Student: What is the target, and where is its binding site?

Tutor: It is a bacterial DUF4254 domain-containing protein, possibly just one domain of it. The site spans two helical stretches, rich in glutamate, and the loop between them.

Student: Here is the target sequence: MAETVGSLVDKLSIIELKIYHMREQAERPDAEPEFVERCVGRLEVMRMQRDDLAQELSTLLTDIASGRVVPKVYRQFKMYNDPQYRQPAS

And the starting binder, a nanobody: QVQLVESGGGLVQPGGSLRLSCAASGFTGTIKVMGWYRQAPGKQRELVARFLPGLGTVYADSVKGRFTISGDNAKNTVYLQMNSLKPEDTAVYYCNAIIIPSDSNGKPSYYWGQGTQVTVSS

A model of the two together, with the target as the first chain:
């Protein structure tokens, strides 16, 4: 399925939070070296995933800017500002 | 083979200073963590300081303000400056490194040095 700008930003936000939490675990003074090693391994994978998502977002933004992709924007009604939907004070 | 070589240990009087060094060699790849642990006779090994390049430093509460860890990425070397030494700092100090080898597809391994003795006594 094609990603949108919004969906990529959402996934990037989630992976950044996971990286932040895993860093905190690696920085615990009571962490044994084996646990720190596992945290480092997980961080390496998460950073690769984050970098891939960031590249995908950059490519999508470039494609939008060049006109290769035209993102859909759903129309939003604001009924109280639209004369058709405003009700006069009775 | 990955080798961690510690140096700088010795005998010092209370209130004195020492600087430990640990040089890593024998690998191709990235050092992700270097640090110092210590083990006193009859006690379990404990963290002293951990240096995570690009992330930060971690210190045991017992050494904060007295010990400083620093690194030289160009030399694959970590240093531990130990000031205001106390008799309870007496221990064997072990260097530890976590390395991601270039050919490991992101999988780390950890390594230990052989240790250097630090003795704080009058």
């Amino acid at each position: 399925m094609a990603e949108t700008v919004g969906s990529l930003v959402d996934k990037l936000s989630i992976i950044e939070l996971k990286i932040y939490h895993m860093r905190e675990q690696a920085e615990r003074p009571d962490a044994e070296p084996e646990f720190v090693e596992r945290c480092v391994g997980r961080l390496e994978v998460m950073r690769m995933q984050r970098d891939d998502l960031a590249q995908e977002l950059s490519t999508l933004l470039t494609d939008i800017a060049s006109g290769r992709v035209v993102p859909k924007v759903y129309r939003q009604f604001k009924m109280y500002n639209d004369p058709q939907y405003r009700q006069p004070a009775s | 083979q990955v080798q961690l070589v510690e140096s700088g240990g010795g005998l010092v009087q209370p209130g004195g200073s020492l600087r430990l060094s640990c040089a890593a060699s024998g690998f191709t790849g990235t050092i992700k963590v270097m640090g110092w642990y210590r083990q006193a006779p009859g006690k379990q090994r404990e963290l002293v300081a951990r240096f995570l390049p690009g992330l930060g430093t971690v210190y045991a509460d017992s050494v904060k303000g007295r010990f400083t860890i620093s690194g030289d990425n160009a030399k694959n070397t970590v240093y531990l400056q130990m000031n205001s030494l106390k008799p309870e700092d007496t221990a064997v100090y072990y260097c530890n490194a976590i390395i991601i080898p270039s050919d490991s597809n992101g999988k780390p391994s950890y390594y230990w040095g052989q240790g250097t003795q630090v003795t704080v006594s009058s």

How should I read the results?

Tutor: All structures and binding changes are computed, not measured. Numbering runs sequentially along each chain, without an antibody scheme. Swaps are always in the binder, and each variant is built on and compared with the reference, the best design so far.

Student: What does L55I/S102P do?

Tutor: Leu55 in CDR2 rests against target Arg23, while Ser102 in CDR3 has no lasting contact. The variant performs about the same in silico, so the reference stays. Ile55 keeps Arg23 and adds target Glu27, and Pro102 still makes no steady contact. Trading similar hydrophobic side chains seems to matter little here.

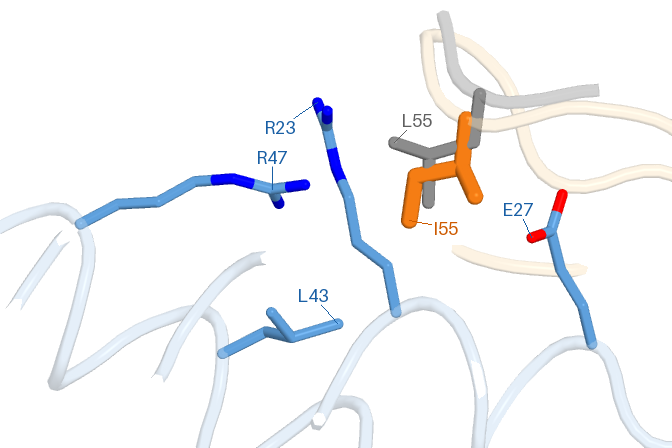
L55I near target Arg23, Glu27, Leu43 and Arg47, with the old side chain gray, the new one orange and target residues blue. These views use one predicted model apiece and draw its polar contacts as dashes; a bond that most other predictions lack is treated as absent in the text.

Student: And L55I/Y110D?

Tutor: Besides Leu55, this replaces CDR3's Tyr110, which hydrogen-bonds to target Glu34 and lies against Glu34 and Glu37. The pair is predicted to destabilize the complex severely, leaving no reliable binding geometry. Since Ile55 was tolerated before, suspicion falls on Asp110, a negative charge beside glutamates.

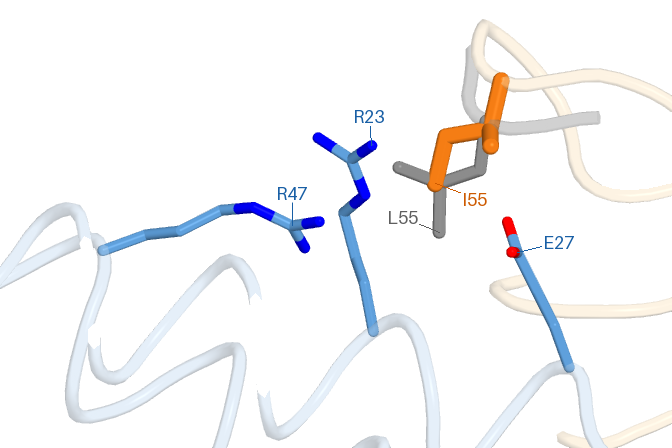
L55I, overlaid on the earlier pose, with target Arg23, Glu27 and Arg47.

Student: What about K32I/G106L?

Tutor: Lys32 in CDR1 touches target Val40 and forms a salt bridge with Glu44, though target Arg47 is close. Gly106 only grazes target Gly41 and Glu44. The modelled interface deteriorates sharply, with no trustworthy placement. Isoleucine cannot form the salt bridge, and leucine may crowd the CDR3 loop.

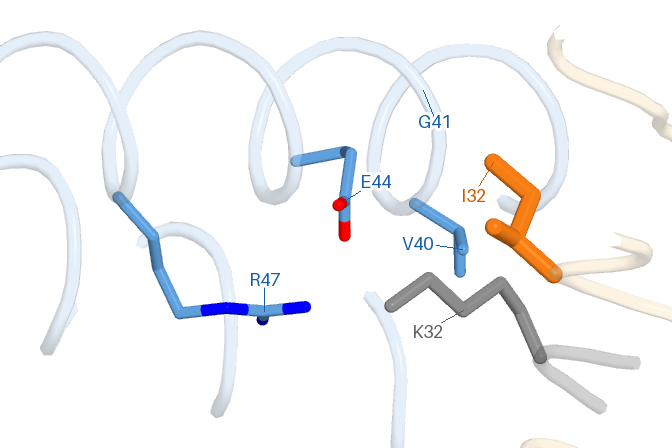
K32I with target Val40, Gly41, Glu44 and Arg47.

Student: How does R50K/P108F fare?

Tutor: Arg50 in CDR2 hydrogen-bonds to the backbone of target Ala26, Arg28 and Ala31, and touches Val36. Pro108 in CDR3 sits against target Glu37, Val40 and Gly41. The variant is expected to reduce affinity greatly, and its position is uncertain. Lysine keeps the charge but lacks arginine's broad fan of hydrogen-bond donors, while phenylalanine may be too bulky.

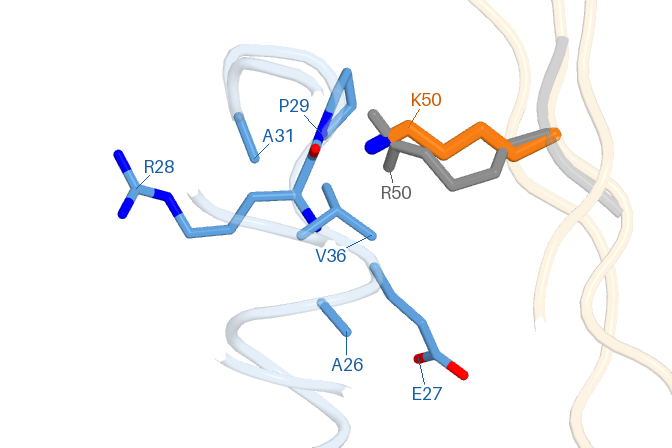
R50K, overlaid on the earlier pose, with target Ala26, Glu27, Arg28, Pro29, Ala31 and Val36.

Student: What happens with R50H/I98K?

Tutor: Along with Arg50, this changes CDR3's Ile98, which covers target Val36, Glu37 and Val40. It underperforms badly in silico, with no dependable pose. Histidine is probably too short for arginine's backbone bonds, and lysine may bury a charge against the valines.

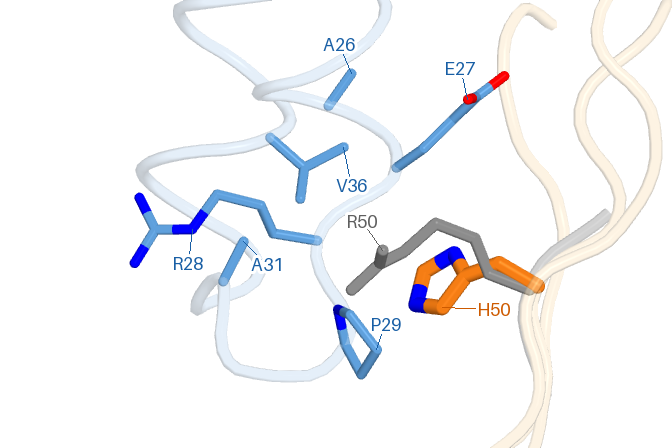
R50H, overlaid on the earlier pose, with target Ala26, Glu27, Arg28, Pro29, Ala31 and Val36.

Student: And P108L/Y110P?

Tutor: Both original residues lie along the target helix carrying Glu37. The modelled interface deteriorates, though less steeply than in the previous variant, and the docking is unresolved. Moving the proline could reshape CDR3, and Pro110 has neither tyrosine's aromatic ring nor a backbone NH.

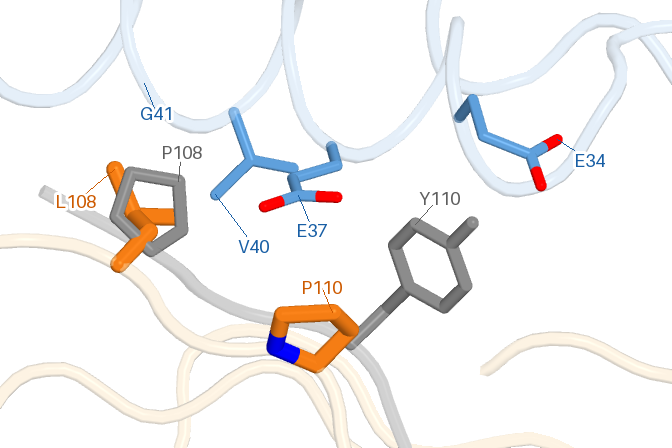
P108L/Y110P with target Glu34, Glu37, Val40 and Gly41.

Student: What comes of V33E/N96R?

Tutor: The binder's Val33 brushes target Val36 and Val40, and Asn96 brushes target Pro33. These swaps are predicted to destabilize the complex heavily, and no clear arrangement emerges. Even lightly contacting positions may have little tolerance for larger, charged side chains beside a nonpolar patch.

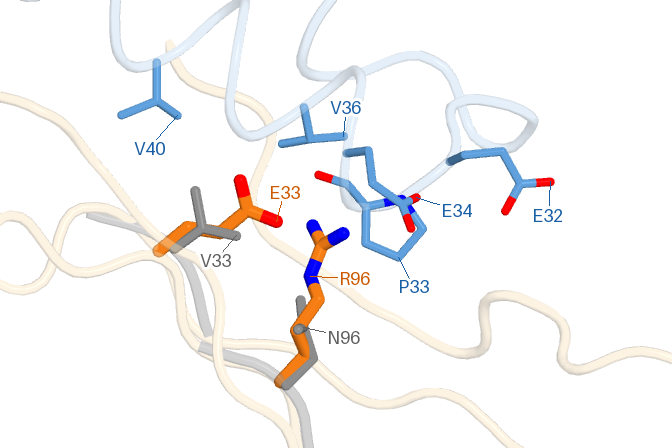
V33E/N96R, overlaid on the earlier pose, with target Glu32, Pro33, Glu34, Val36 and Val40.

Student: How about I98R/G106E?

Tutor: Ile98 lies over the target's valines, and Gly106 sits lightly by target Glu44. A large drop in affinity is expected, with the binder's placement in doubt. Arginine might seem suited to target Glu37, but like lysine it probably fits the neighbouring valines poorly. Glu106 could also repel Glu44.

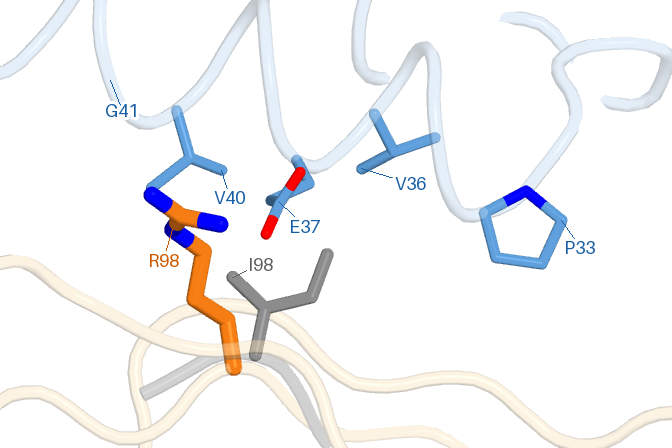
I98R, overlaid on the earlier pose, with target Pro33, Val36, Glu37, Val40 and Gly41.

Student: What does Y59F/P108F give?

Tutor: The binder's Tyr59 just skims target Pro29, whereas Pro108 nestles against target Gly41 and its neighbours. The variant falls far behind the reference in silico and has no settled pose. Y59F removes only a hydroxyl, so Phe108 is the likelier cause, perhaps by crowding the helix, though it is not isolated.

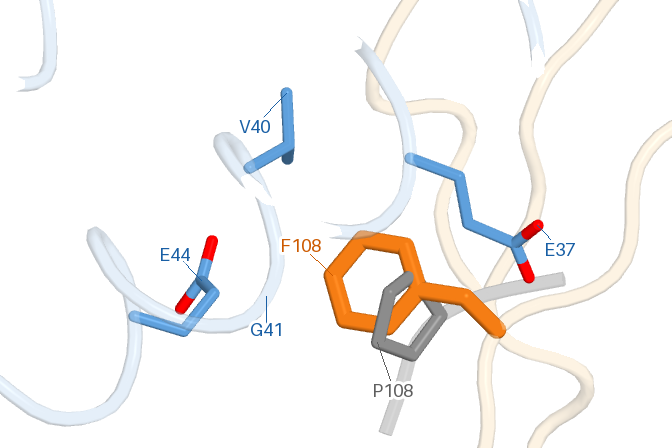
P108F with target Glu37, Val40, Gly41 and Glu44.

Student: And V33Q/R50Y?

Tutor: Val33 is at the edge of the target's valines, and Arg50 grips the target backbone around the loop. The modelled interface deteriorates drastically, leaving no credible geometry. Tyrosine is unlikely to reproduce that hydrogen-bond network, and glutamine puts a polar group by a greasy surface.

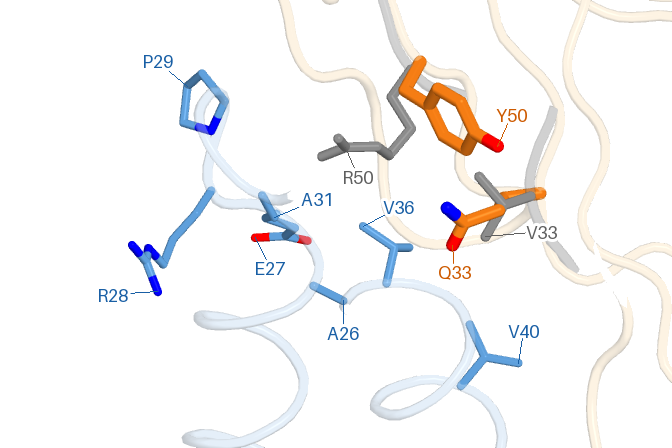
V33Q/R50Y, overlaid on the earlier pose, with target Ala26, Glu27, Arg28, Pro29, Ala31, Val36 and Val40.

Student: What about L52M/I98T?

Tutor: Leu52 in CDR2 hardly reaches target Ala26 and Glu27, while Ile98 spans target Val36, Glu37 and Val40. The pair is predicted to stabilize the complex and becomes the reference. Met52 now rests on Ala26 and Glu27, and Thr98 keeps Glu37 and Val40 but loses Val36. Elsewhere, the binder's Val33, Asn96 and Ile100 gain contact with target Val36, Pro33 and Val40, respectively. Flexible methionine and compact threonine may let the surfaces settle closer, but their shares cannot be separated.

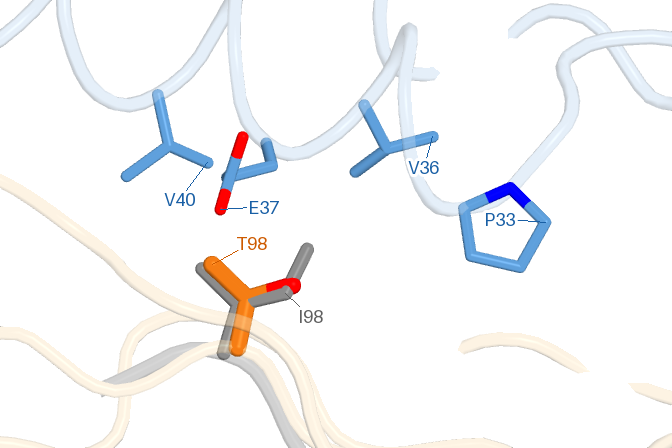
I98T with target Pro33, Val36, Glu37 and Val40.

Student: From there, what does M52L/L55W/P101L do?

Tutor: Met52 touches target Ala26 and Glu27, Leu55 touches target Arg23, and Pro101 has no steady partner. The variant outperforms the reference in silico and replaces it. Trp55 keeps Arg23 and reaches target Leu43, while Leu52 returns to a glancing contact and Leu101 has no persistent one. The broad indole plausibly suits both arginine and leucine, although a change in CDR3 shape could contribute.

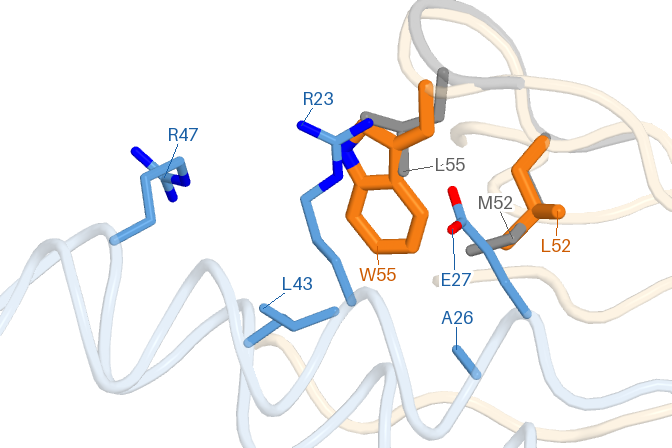
M52L/L55W with target Arg23, Ala26, Glu27, Leu43 and Arg47.

Student: And W55I/G56E/T98M?

Tutor: Trp55 contacts target Arg23 and Leu43, Gly56 grazes target Glu27, and Thr98 meets target Glu37 and Val40. This set is expected to reduce affinity sharply, and the binder cannot be placed reliably. Ile55 was tolerated earlier but gives up the indole's reach, Glu56 may repel Glu27, and Met98 may be too long.

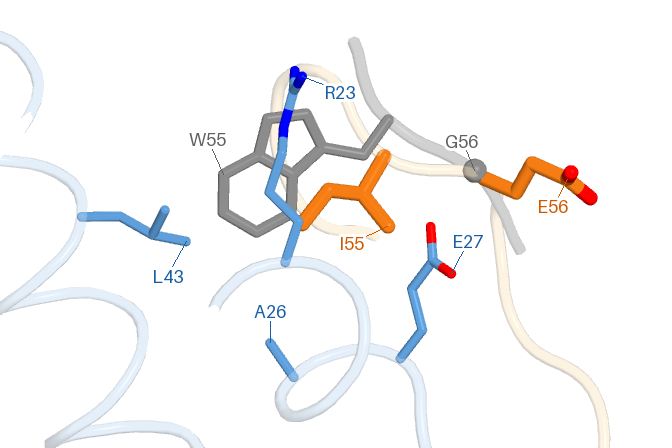
W55I/G56E with target Arg23, Ala26, Glu27 and Leu43.

Student: How does R50W/P108T/S109K turn out?

Tutor: Arg50 holds the target backbone, Pro108 lies on the target helix, and Ser109 only brushes target Glu37. Strong destabilization of the complex is predicted, with no well-defined pose. Losing arginine's bonds or proline's rigidity could explain it, masking anything Lys109 might offer near Glu37.

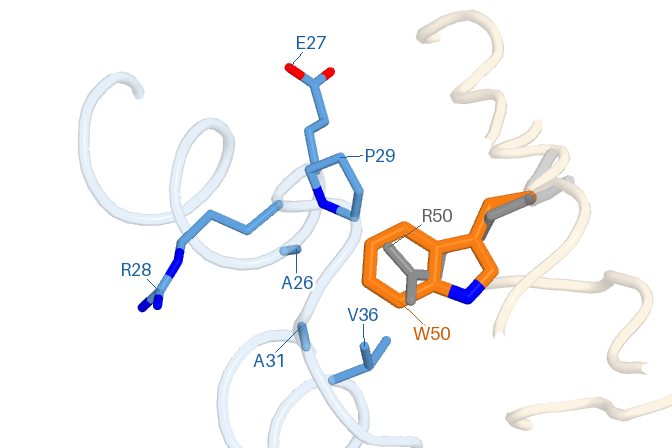
R50W, overlaid on the earlier pose, with target Ala26, Glu27, Arg28, Pro29, Ala31 and Val36.

Student: What about T98I/Y110M?

Tutor: Thr98 touches target Glu37 and Val40. In this reference, Tyr110 lies against target Pro33, Glu34 and Glu37, and shares a backbone hydrogen bond with Glu37. The modelled interface improves, making this the new reference. Ile98 regains target Val36. Met110 keeps Pro33, Glu34 and the hydrogen bond but no longer leans on Glu37, and the binder's Asn96 loses Pro33. Better hydrophobic coverage may explain the gain, though neither swap is isolated.

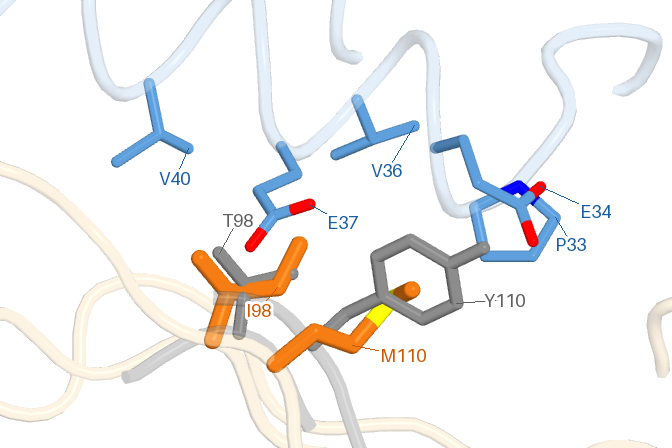
T98I/Y110M with target Pro33, Glu34, Val36, Glu37 and Val40.

Student: And R50H/S109A?

Tutor: Arg50 bonds to the backbone of target Ala26, Arg28 and Ala31 and touches Val36, while Ser109 skims target Glu37. The variant underperforms by a wide margin in silico. His50 retains Val36 but loses the hydrogen bonds, and the binder's Val33 and Ile100 slip off target Val36 and Val40. Ala109 sits much as serine did, which points to Arg50 as an anchor for the wider interface.

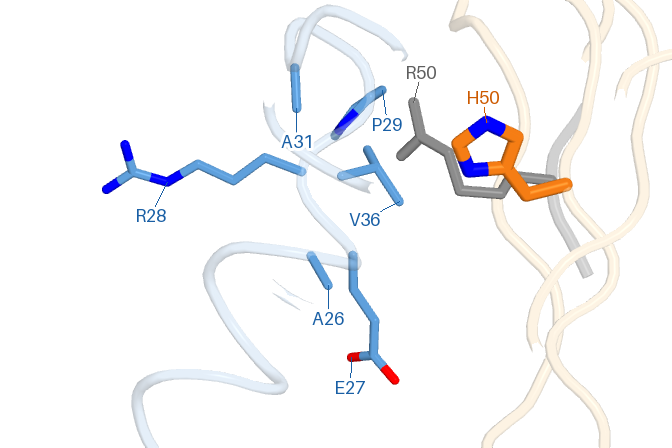
R50H with target Ala26, Glu27, Arg28, Pro29, Ala31 and Val36.

Student: What does R50F/M110Y do?

Tutor: Arg50 makes those same backbone bonds, and Met110 rests on target Pro33 and Glu34. Affinity is expected to fall steeply, and no convincing pose remains. Tyr110 served in earlier references, so the main cost probably comes from Phe50, whose side chain cannot donate hydrogen bonds.

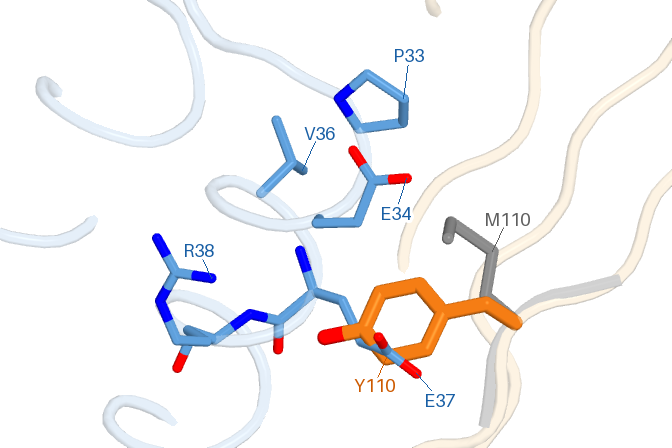
M110Y, overlaid on the earlier pose, with target Pro33, Glu34, Val36, Glu37 and Arg38.

Student: Which design is best overall?

Tutor: The one produced by T98I/Y110M. With positions 52 and 98 restored, it differs from the start by L55W/P101L/Y110M. It far outperforms the start in silico, though confidence in its interface is only moderate.

Its sequence is: QVQLVESGGGLVQPGGSLRLSCAASGFTGTIKVMGWYRQAPGKQRELVARFLPGWGTVYADSVKGRFTISGDNAKNTVYLQMNSLKPEDTAVYYCNAIIILSDSNGKPSMYWGQGTQVTVSS

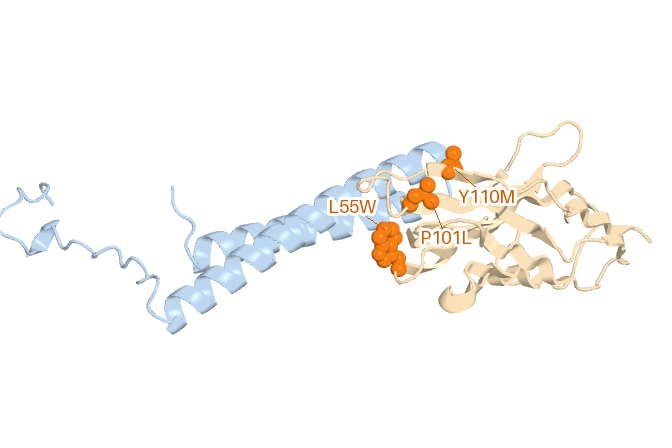
The final complex, with the target pale blue, the binder pale orange and side chains that differ from the start as orange spheres.

Student: So what does this target want from a binder?

Tutor: The predictions favor arginine at binder position 50, bonding to the backbone of target Ala26, Arg28 and Ala31. Every variant replacing it does much worse, although each carries other swaps too.

They also favor a mostly nonpolar surface along the helix: Val33, Ile98 and Ile100 over target Val36 and Val40, compact Pro108 by target Gly41, and Met110 on target Pro33 and Glu34. Threonine at 98 and tyrosine at 110 are workable. Lys32 supplies the salt bridge to target Glu44, and Trp55 covers target Arg23, though its Leu43 contact does not persist in the final model. The binder's Tyr37 and Trp112 meet target Pro33, and Leu47 and Val58 meet target Pro29, but these positions are untested.

The predictions argue against charges at 33, 96 or 98, acidic side chains at 56, 106 or 110 beside target glutamates, and bulk at 108. Those cautions are inferred from combined swaps, but they suggest that this acidic site favors positive charge in specific places, with close hydrophobic fit in between.